The target is the RlpA-like protein double-psi beta-barrel domain-containing protein from Ceratobasidiaceae.

Target sequence: MKGFFAVATAAVAVLSSVGSSSARSSHEKRVKHTGQMTWYHPPQENDGCGYKVPDGAPAVHVSSKYWRNGENCGQWVNLKANGKQSYGIVTGECKTCPSDGIDTAPLLFNDFGPQDDGLYQCEWNFMKKGWAPADIPECD

Starting design, a 65-residue minibinder: MKTTKEKFLELAEEFKEEREKSGLDTNDIEELLEFAEEFDDDVLDIMMWHSRFQIRQLREEREKQ

Predicted complex (target, then binder):
């Protein structure tokens, strides 16, 4: 059985079956959030989704408004800040974030600039459940 | 035949080199290489995706110079 991300892969298959409408693009966004992007040092023990997440993983914590008891675990977000774009995967909750703020693992923050800058204004959105970036290997 | 860990170590080294070419700090990547033994293949796959994504972005940014 695959670990943390294999669970996300199984959810992808289920979501695809349930939401099999070709009229909706997985990359088209209906809601964009604008808030502060900050960074955190992931804990040594399991993160909010129940997995140990290294500092080098492209992980994010969402605010309590979006956490919903872990409903977004394993879901990807698109992030735009400081003229750059990347993706992160939801692994936990940021209880101290403003509602539209987003808190990234340190190496993901570095995609946008040095950690010493502290924060960037960020536009971000959830990707469709089951979506994953290209080049992530499938099971099989 | 290379293991997922071996593939990750090679790719992370390439990511480090690309950060250096752009004048960026590499300390976080160096620390990550030190602890790579501790991560499951699924985690390594996601980290490899991120490394490939950033290598491409760094190269594209330098080409626009």

Nothing here has been tested at the bench: the structures are computed, and so is the effect of each replacement, judged by how well a structure prediction model rates the resulting interface.

## Trial 1: D42Y and W49I

The first mutant combines D42Y and W49I, both on the binder's helix 3, and computed binding goes down sharply. In the current lead, here the starting design, W49 packs against P58, W76, Y87 and P133 of the target, and its side chain hydrogen-bonds to the backbone of A134. D42 has no lasting contact. In the mutant, the model no longer settles on a way of docking the binder, so there are no new contacts to compare. Isoleucine is smaller than tryptophan and cannot hydrogen-bond through its side chain, which probably contributes, but D42Y may share the blame. The starting design stays the lead.

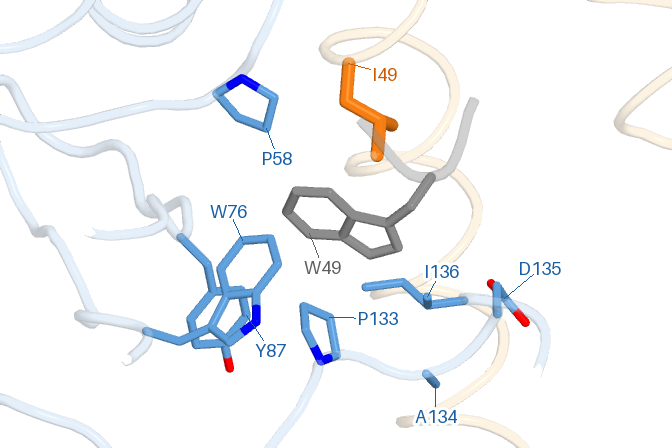
Close-up of W49I laid onto the earlier design's pose, with the old side chain in gray, the new one in orange, and target residues P58, W76, Y87, P133, A134, D135 and I136 in blue. Dashes in these pictures mark polar contacts in a single prediction; the text follows the consensus of the predictions, so the two can differ.

## Trial 2: D45Y

D45Y, a single replacement on helix 3, has a strongly positive predicted effect. Neither D45 nor Y45 holds a steady contact with the target. The modelled gains lie elsewhere: R19 of the binder now hydrogen-bonds to the backbone of N110, and D28 and I29 pack on L107. One possible reading is that the binder sheds a negative charge that had no partner, near a target segment that itself carries D135, E138 and D140; the contacts alone do not settle it. D45Y is carried forward, and this mutant becomes the current lead.

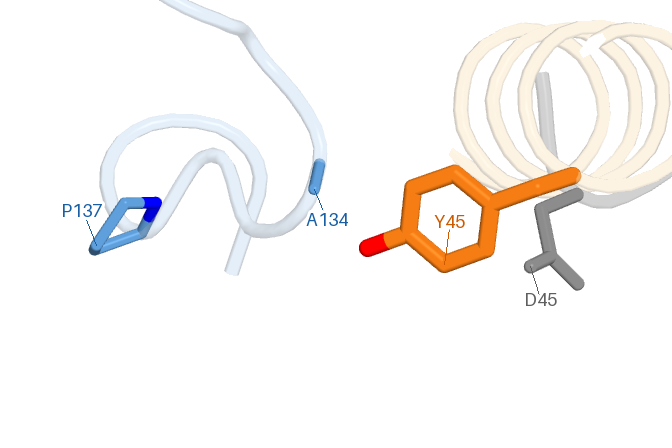
Close-up of D45Y with target residues A134 and P137.

## Trial 3: R19K and L32F

This mutant pairs R19K on helix 1 with L32F on helix 2. The predicted effect is strongly negative. In the current lead, R19 hydrogen-bonds to the backbone of N110, while L32 packs on G56 in a target loop. The mutant yields no docking the model trusts, and both contacts go with it. Phenylalanine is bulkier than leucine and may crowd the site at G56, but lysine also replaces arginine here, and the pair cannot be separated. Neither replacement is kept.

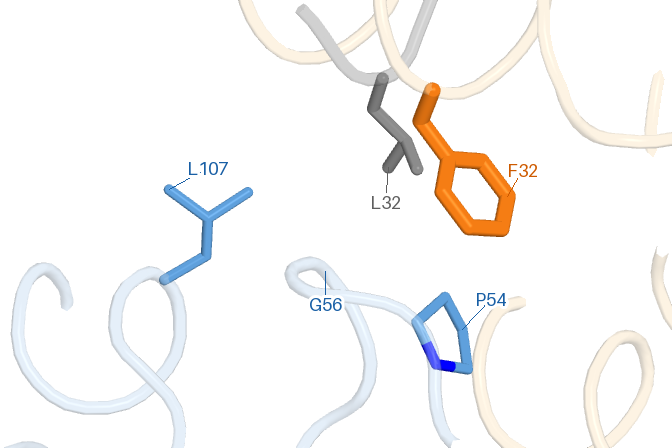
Close-up of L32F with target residues P54, G56 and L107.

## Trial 4: D42E

With D42E as the only replacement, computed binding falls a long way. D42 has no steady contact in the current lead, and E42 only grazes Y51 of the target. Meanwhile Y45 gains packing on E138 and C139 and a side-chain hydrogen bond to the backbone of C139. The contacts therefore do not explain the drop. The charge is unchanged, so the longer side chain is the plain difference, but how it does harm is not visible. The lead keeps D42.

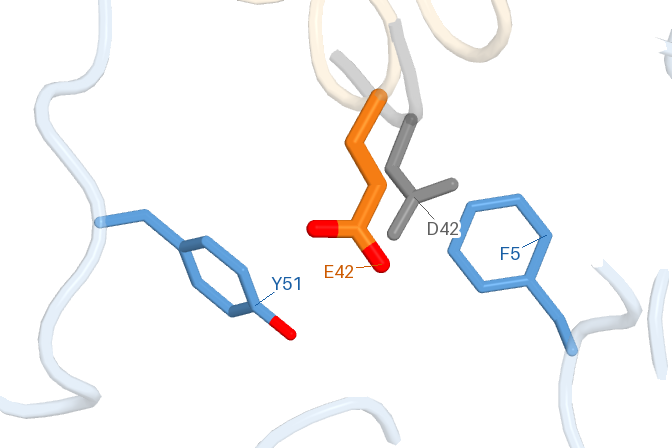
Close-up of D42E with target residues F5 and Y51.

## Trial 5: F15L, V43S, I46V and F53L

Four hydrophobic side chains change at once: F15L on helix 1, and V43S, I46V and F53L on helix 3. Computed binding goes down, again by a large margin. In the current lead, F15 packs on L107, V43 on P54, I46 on P58 and W76, and F53 on Q85, S86 and Y87. The mutant has no reliable modelled pose. Every replacement is smaller than the residue it removes, and V43S is also polar, so a general loss of greasy surface is a reasonable inference. Which position matters most cannot be told. The lead is unchanged.

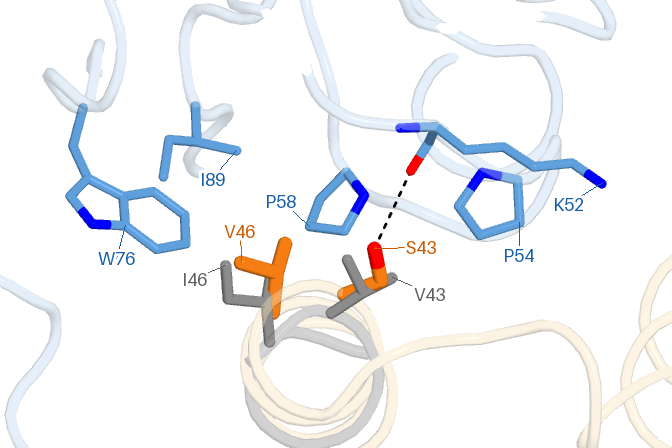
Close-up of I46V and V43S with target residues K52, P54, P58, W76 and I89.

## Trial 6: D28L and F39Y

D28L on helix 2 joins F39Y in a binder loop, and computed binding stays about level. D28 packs on L107 and hydrogen-bonds to Q115; L28 gives up that hydrogen bond but packs on both P106 and L107. At position 39, phenylalanine and tyrosine alike pack on P54. The likely reason for the balance is that a polar contact is traded for a hydrophobic one at 28, while an aromatic ring is kept at 39. With no clear gain, the mutant does not replace the lead.

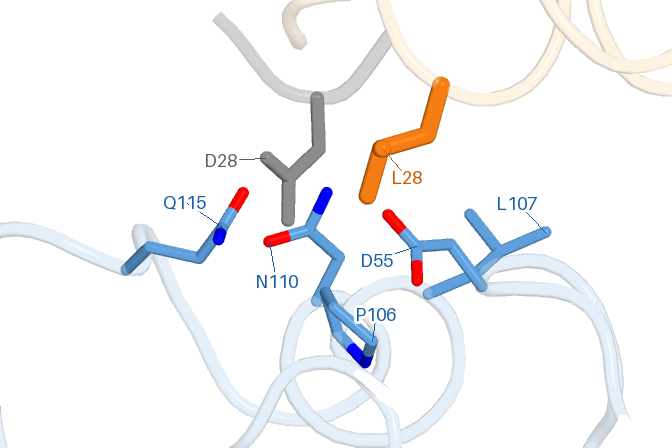
Close-up of D28L with target residues D55, P106, L107, N110 and Q115.

## Trial 7: W49A and R52L

Here W49A and R52L change two helix 3 positions together, and the predicted effect is strongly negative. In the current lead, W49 packs on P58, W76, Y87, P133 and I136, whereas R52 has no steady contact. The mutant's placement on the target is not predicted with any confidence. Alanine leaves almost nothing of the tryptophan's surface, which fits the earlier result with W49I, although R52L prevents a clean verdict. The lead keeps W49 and R52.

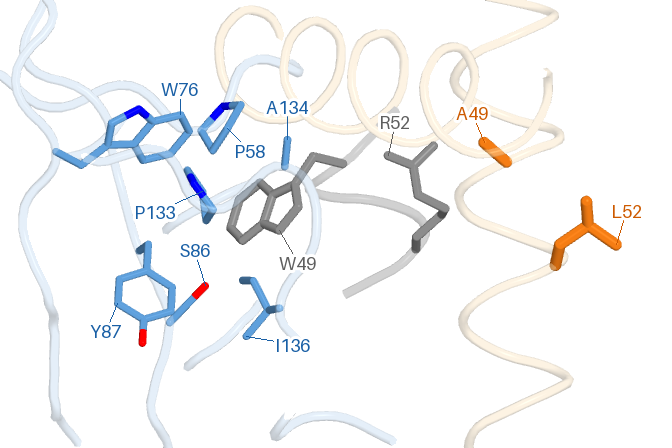
Close-up of W49A and R52L laid onto the earlier design's pose, with target residues P58, W76, S86, Y87, P133, A134 and I136.

## Trial 8: H50Y and Q54M

H50Y and Q54M, also on helix 3, send computed binding down by a large margin. H50 packs on P58, L107 and D111 and hydrogen-bonds to D111; Q54 packs on D111 and hydrogen-bonds to it as well. None of this can be traced in the mutant, whose pose is unreliable. Both replacements alter side chains that hydrogen-bond to the same acidic residue, a plausible source of the trouble, but the trial does not say which counts for more. Both are dropped.

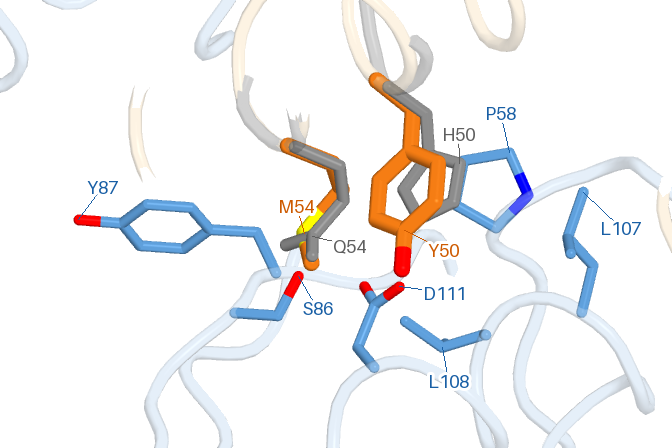
Close-up of H50Y and Q54M laid onto the earlier design's pose, with target residues P58, S86, Y87, L107, L108 and D111.

## Trial 9: H50Q and E61Y

This mutant carries H50Q and E61Y on helix 3. Its predicted effect is strongly negative. The current lead has H50 against P58, L107 and D111, with a hydrogen bond to D111, and E61 in a salt bridge with K84 of the target. No dependable pose survives the change. Tyrosine cannot replace the negative charge that pairs with K84, and glutamine lacks histidine's ring; either loss could matter, and they are not tested apart. The lead stands.

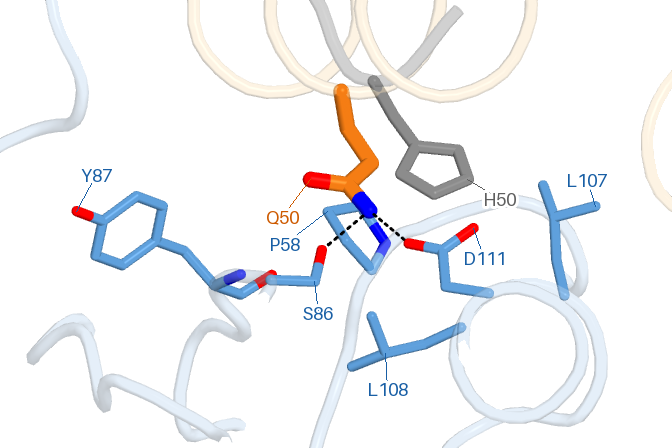
Close-up of H50Q with target residues P58, S86, Y87, L107, L108 and D111.

## Trial 10: E20K, D28L, E38N and Q54M

Four replacements arrive together: E20K on helix 1, D28L and E38N on helix 2, and Q54M on helix 3. Computed binding goes up. L28 packs on P106, L107 and N110, where D28 had packed on L107 and bonded to Q115. M54 still packs on D111 but loses the hydrogen bond. Positions 20 and 38 touch nothing steadily before or after, while R19 adds a hydrogen bond to N110. More hydrophobic surface at 28 may help, though D28L was neutral alongside F39Y, so the credit belongs to the group. All four are carried forward in the new lead.

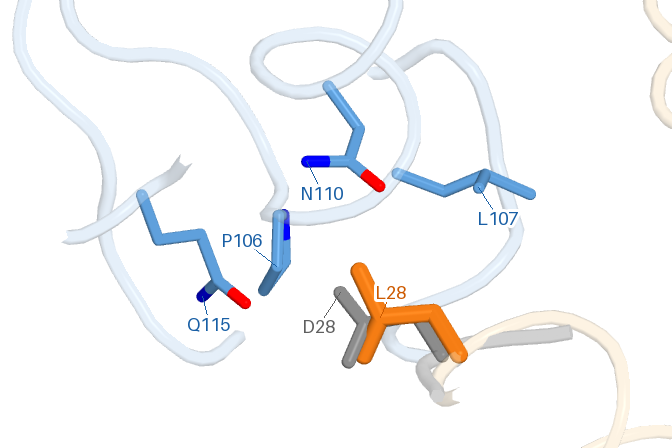
Close-up of D28L with target residues P106, L107, N110 and Q115.

## Trial 11: K7V and R52N

The predicted effect of K7V on helix 1 with R52N on helix 3 is positive. K7 has no steady contact, whereas V7 packs on C139. R52 hydrogen-bonds through its side chain to the backbone of D135; N52 keeps that bond and also packs on P137. Elsewhere, L11 reaches P137, L32 reaches P54 and Y45 reaches I136, while R19 loses its hydrogen bonds to N110. A hydrophobic side chain at 7 probably suits C139 better than a charged one, but the two replacements are not separated. Both enter the current lead.

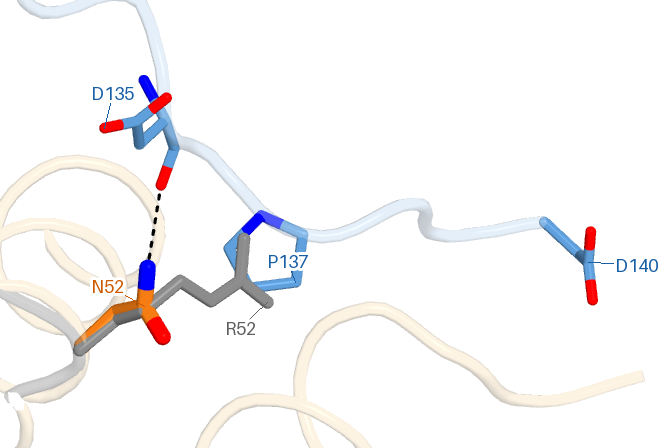
Close-up of R52N with target residues D135, P137 and D140.

## Trial 12: L32N and M47I

L32N on helix 2 and M47I on helix 3 together raise computed binding. L32 packs on P54 and G56; N32 stays on G56 and adds a side-chain hydrogen bond to its backbone. M47 touches P54, G56 and A57, while the smaller I47 keeps only A57. Binder residue M1 now packs on C139, D42 on Y51, and R19 regains its bond to the backbone of N110, but L11, F15 and I29 lose their packing. The polar group at 32 may favor the exposed G56 backbone, though M47I could contribute equally. The lead now includes both.

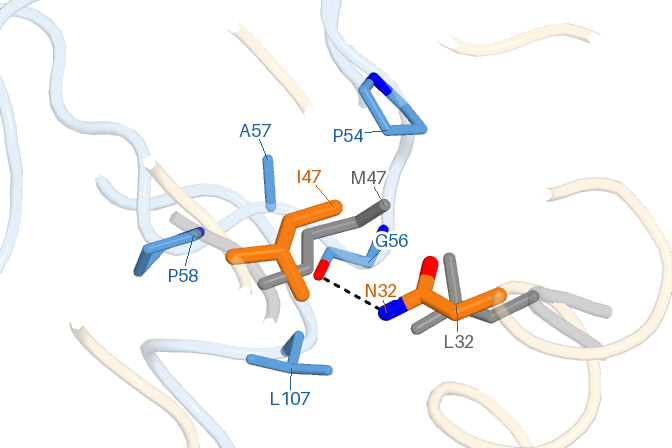
Close-up of M47I and L32N with target residues P54, G56, A57, P58 and L107.

## Trial 13: Y45L and E63A

With Y45L and E63A, both on helix 3, computed binding barely moves. Y45 packs on I136, while L45 packs instead on M1 of the target. Position 63 has no steady contact with either residue. One hydrophobic contact replaces another, which may be why the prediction holds level. The current lead retains Y45 and E63.

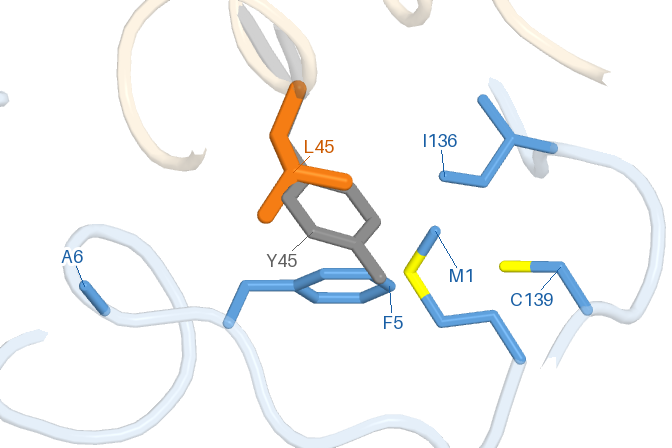
Close-up of Y45L with target residues M1, F5, A6, I136 and C139.

## Trial 14: F39Y and R56W

F39Y in the loop and R56W on helix 3 have a neutral predicted effect. Y39 packs on P54 just as F39 does, so the ring appears to be what counts there. R56 makes only passing contact with P133 and A134, and W56 makes none that lasts. Q57 gains a side-chain hydrogen bond to the backbone of Q85, with no visible benefit overall. The lead is not replaced.

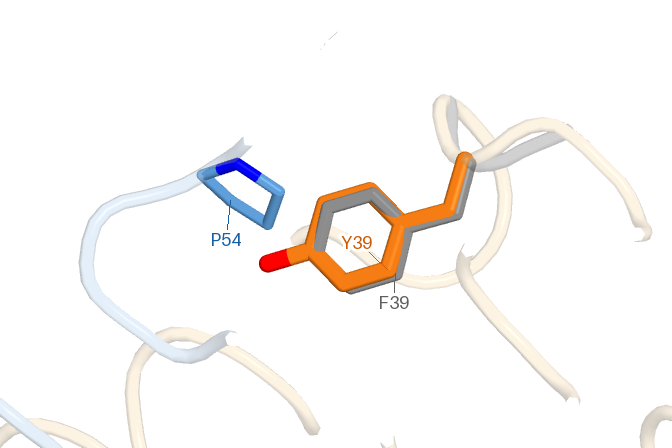
Close-up of F39Y with target residue P54.

## Trial 15: R19Y and N32L

R19Y on helix 1 and N32L on helix 2 make computed binding drop steeply. In the current lead, R19 hydrogen-bonds to the backbone of N110, and N32 packs on G56 while bonding to its backbone. The mutant has no trustworthy pose. Leucine cannot make N32's hydrogen bond, yet L32 served in earlier leads, so its effect must depend on the surrounding sequence or on R19Y. The lead keeps R19 and N32.

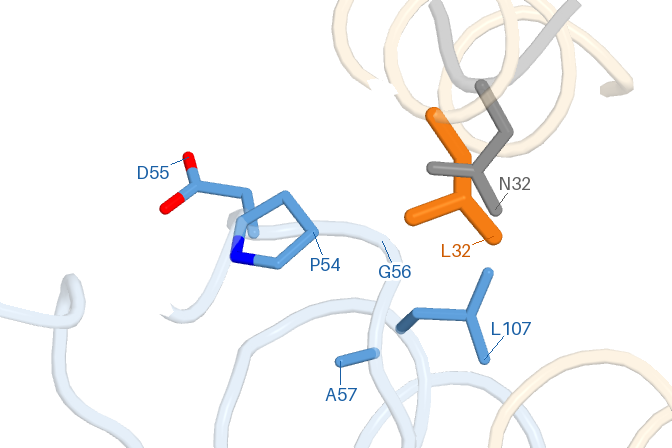
Close-up of N32L laid onto the earlier design's pose, with target residues P54, D55, G56, A57 and L107.

## Trial 16: M1Q, T4V, V7S and R19Y

M1Q in the leading loop, with T4V, V7S and R19Y on helix 1, lowers computed binding, though less severely than the previous pair. Y19 is well placed: it packs on L107 and N110 and hydrogen-bonds to D111 and to the backbones of L107, N110 and D111. The other end of the helix loosens. Q1 keeps D140 but not C139, V4 only brushes C139, and S7 loses V7's packing on P137 and C139. The salt bridge between E61 and K84 also disappears. Lost hydrophobic packing near C139 may outweigh what Y19 gains, but four replacements share the result. None is adopted.

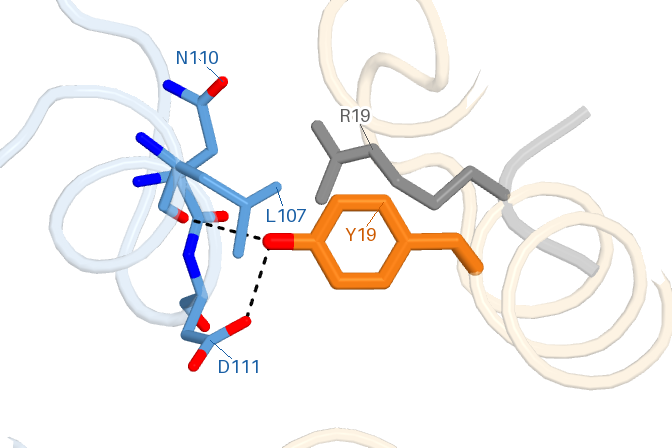
Close-up of R19Y with target residues L107, N110 and D111.

## Trial 17: D42T

D42T, tested alone, leaves computed binding essentially unchanged. D42 packs on Y51, and so does T42; V43 also picks up contact with Y51. Since threonine is uncharged, the negative charge at 42 seems dispensable, and a short side chain may be enough. The current lead keeps D42.

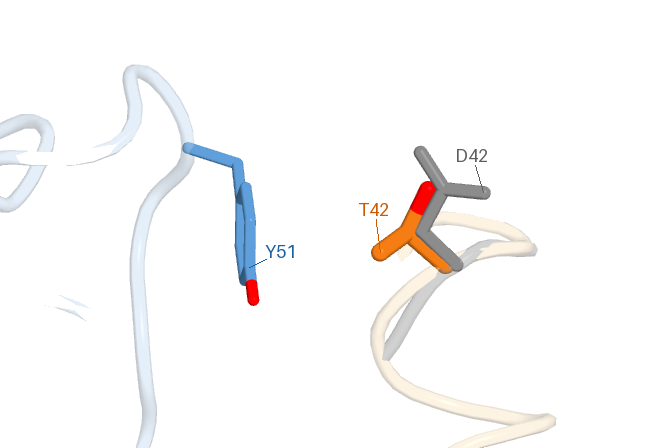
Close-up of D42T with target residue Y51.

## The best design and what this target wants

The overall best is the mutant from trial 12, which is predicted to bind far better than the starting design. It carries K7V, E20K, D28L, L32N, E38N, D45Y, M47I, R52N and Q54M.

Final design: MKTTKEVFLELAEEFKEERKKSGLDTNLIEENLEFAENFDDDVLYIIMWHSNFMIRQLREEREKQ

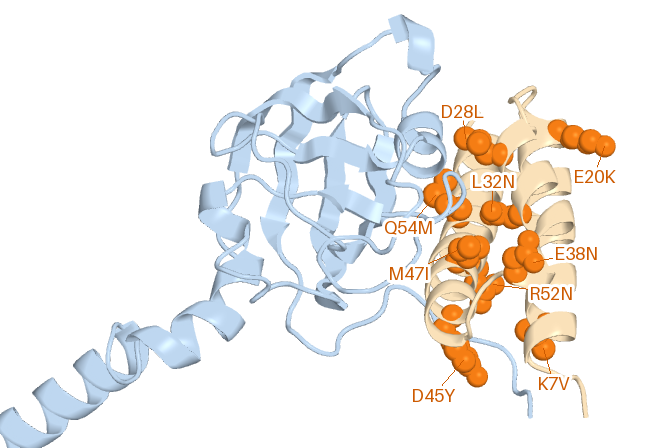
The whole final complex, with the target in pale blue, the binder in pale orange, and the side chains that differ from the start as orange spheres.

The predictions favor a helix 3 that lays hydrophobic and aromatic side chains across the target, with polar groups where they can bond. W49 is the clearest anchor, set among W76, A132, P133 and I136: isoleucine and alanine both accompany steep losses, though never alone. H50, which meets P58, S86 and D111, is best left as histidine, since tyrosine and glutamine both appear in failed pairs. Q54M, the partner of H50Y, is later carried in a lead, which casts more suspicion on H50Y.

Around P54, P58, S86 and Y87, hydrophobic residues at 43, 46 and 53 look worth keeping; trimming them together with F15 is costly, but their shares are unknown. Position 39 wants an aromatic ring, and phenylalanine and tyrosine do equally well. Position 42, beside Y51, accepts aspartate or threonine, while glutamate alone is strongly unfavorable.

Position 45 provides the cleanest gain: replacing aspartate with tyrosine helps greatly by itself, and leucine, tested with E63A, holds level. An acidic residue is best avoided there. Near C139, valine at 7 is favored over lysine or serine, with the reservation that each comparison includes other replacements. At 28, leucine can pack on P106 and L107, but its separate benefit is unproven.

Polar side chains earn their place where the target offers backbone to bond with: N52 at D135, N32 at G56 and R19 at N110. Arginine also serves at 52 and leucine at 32 in earlier leads, so neither asparagine is strictly required. Changes at 19 always coincide with losses, but always in company. E61, paired with K84, is likewise a sensible residue to preserve. Above all, the predictions warn against shrinking the hydrophobic core of helix 3 and against assuming that a new contact means better binding.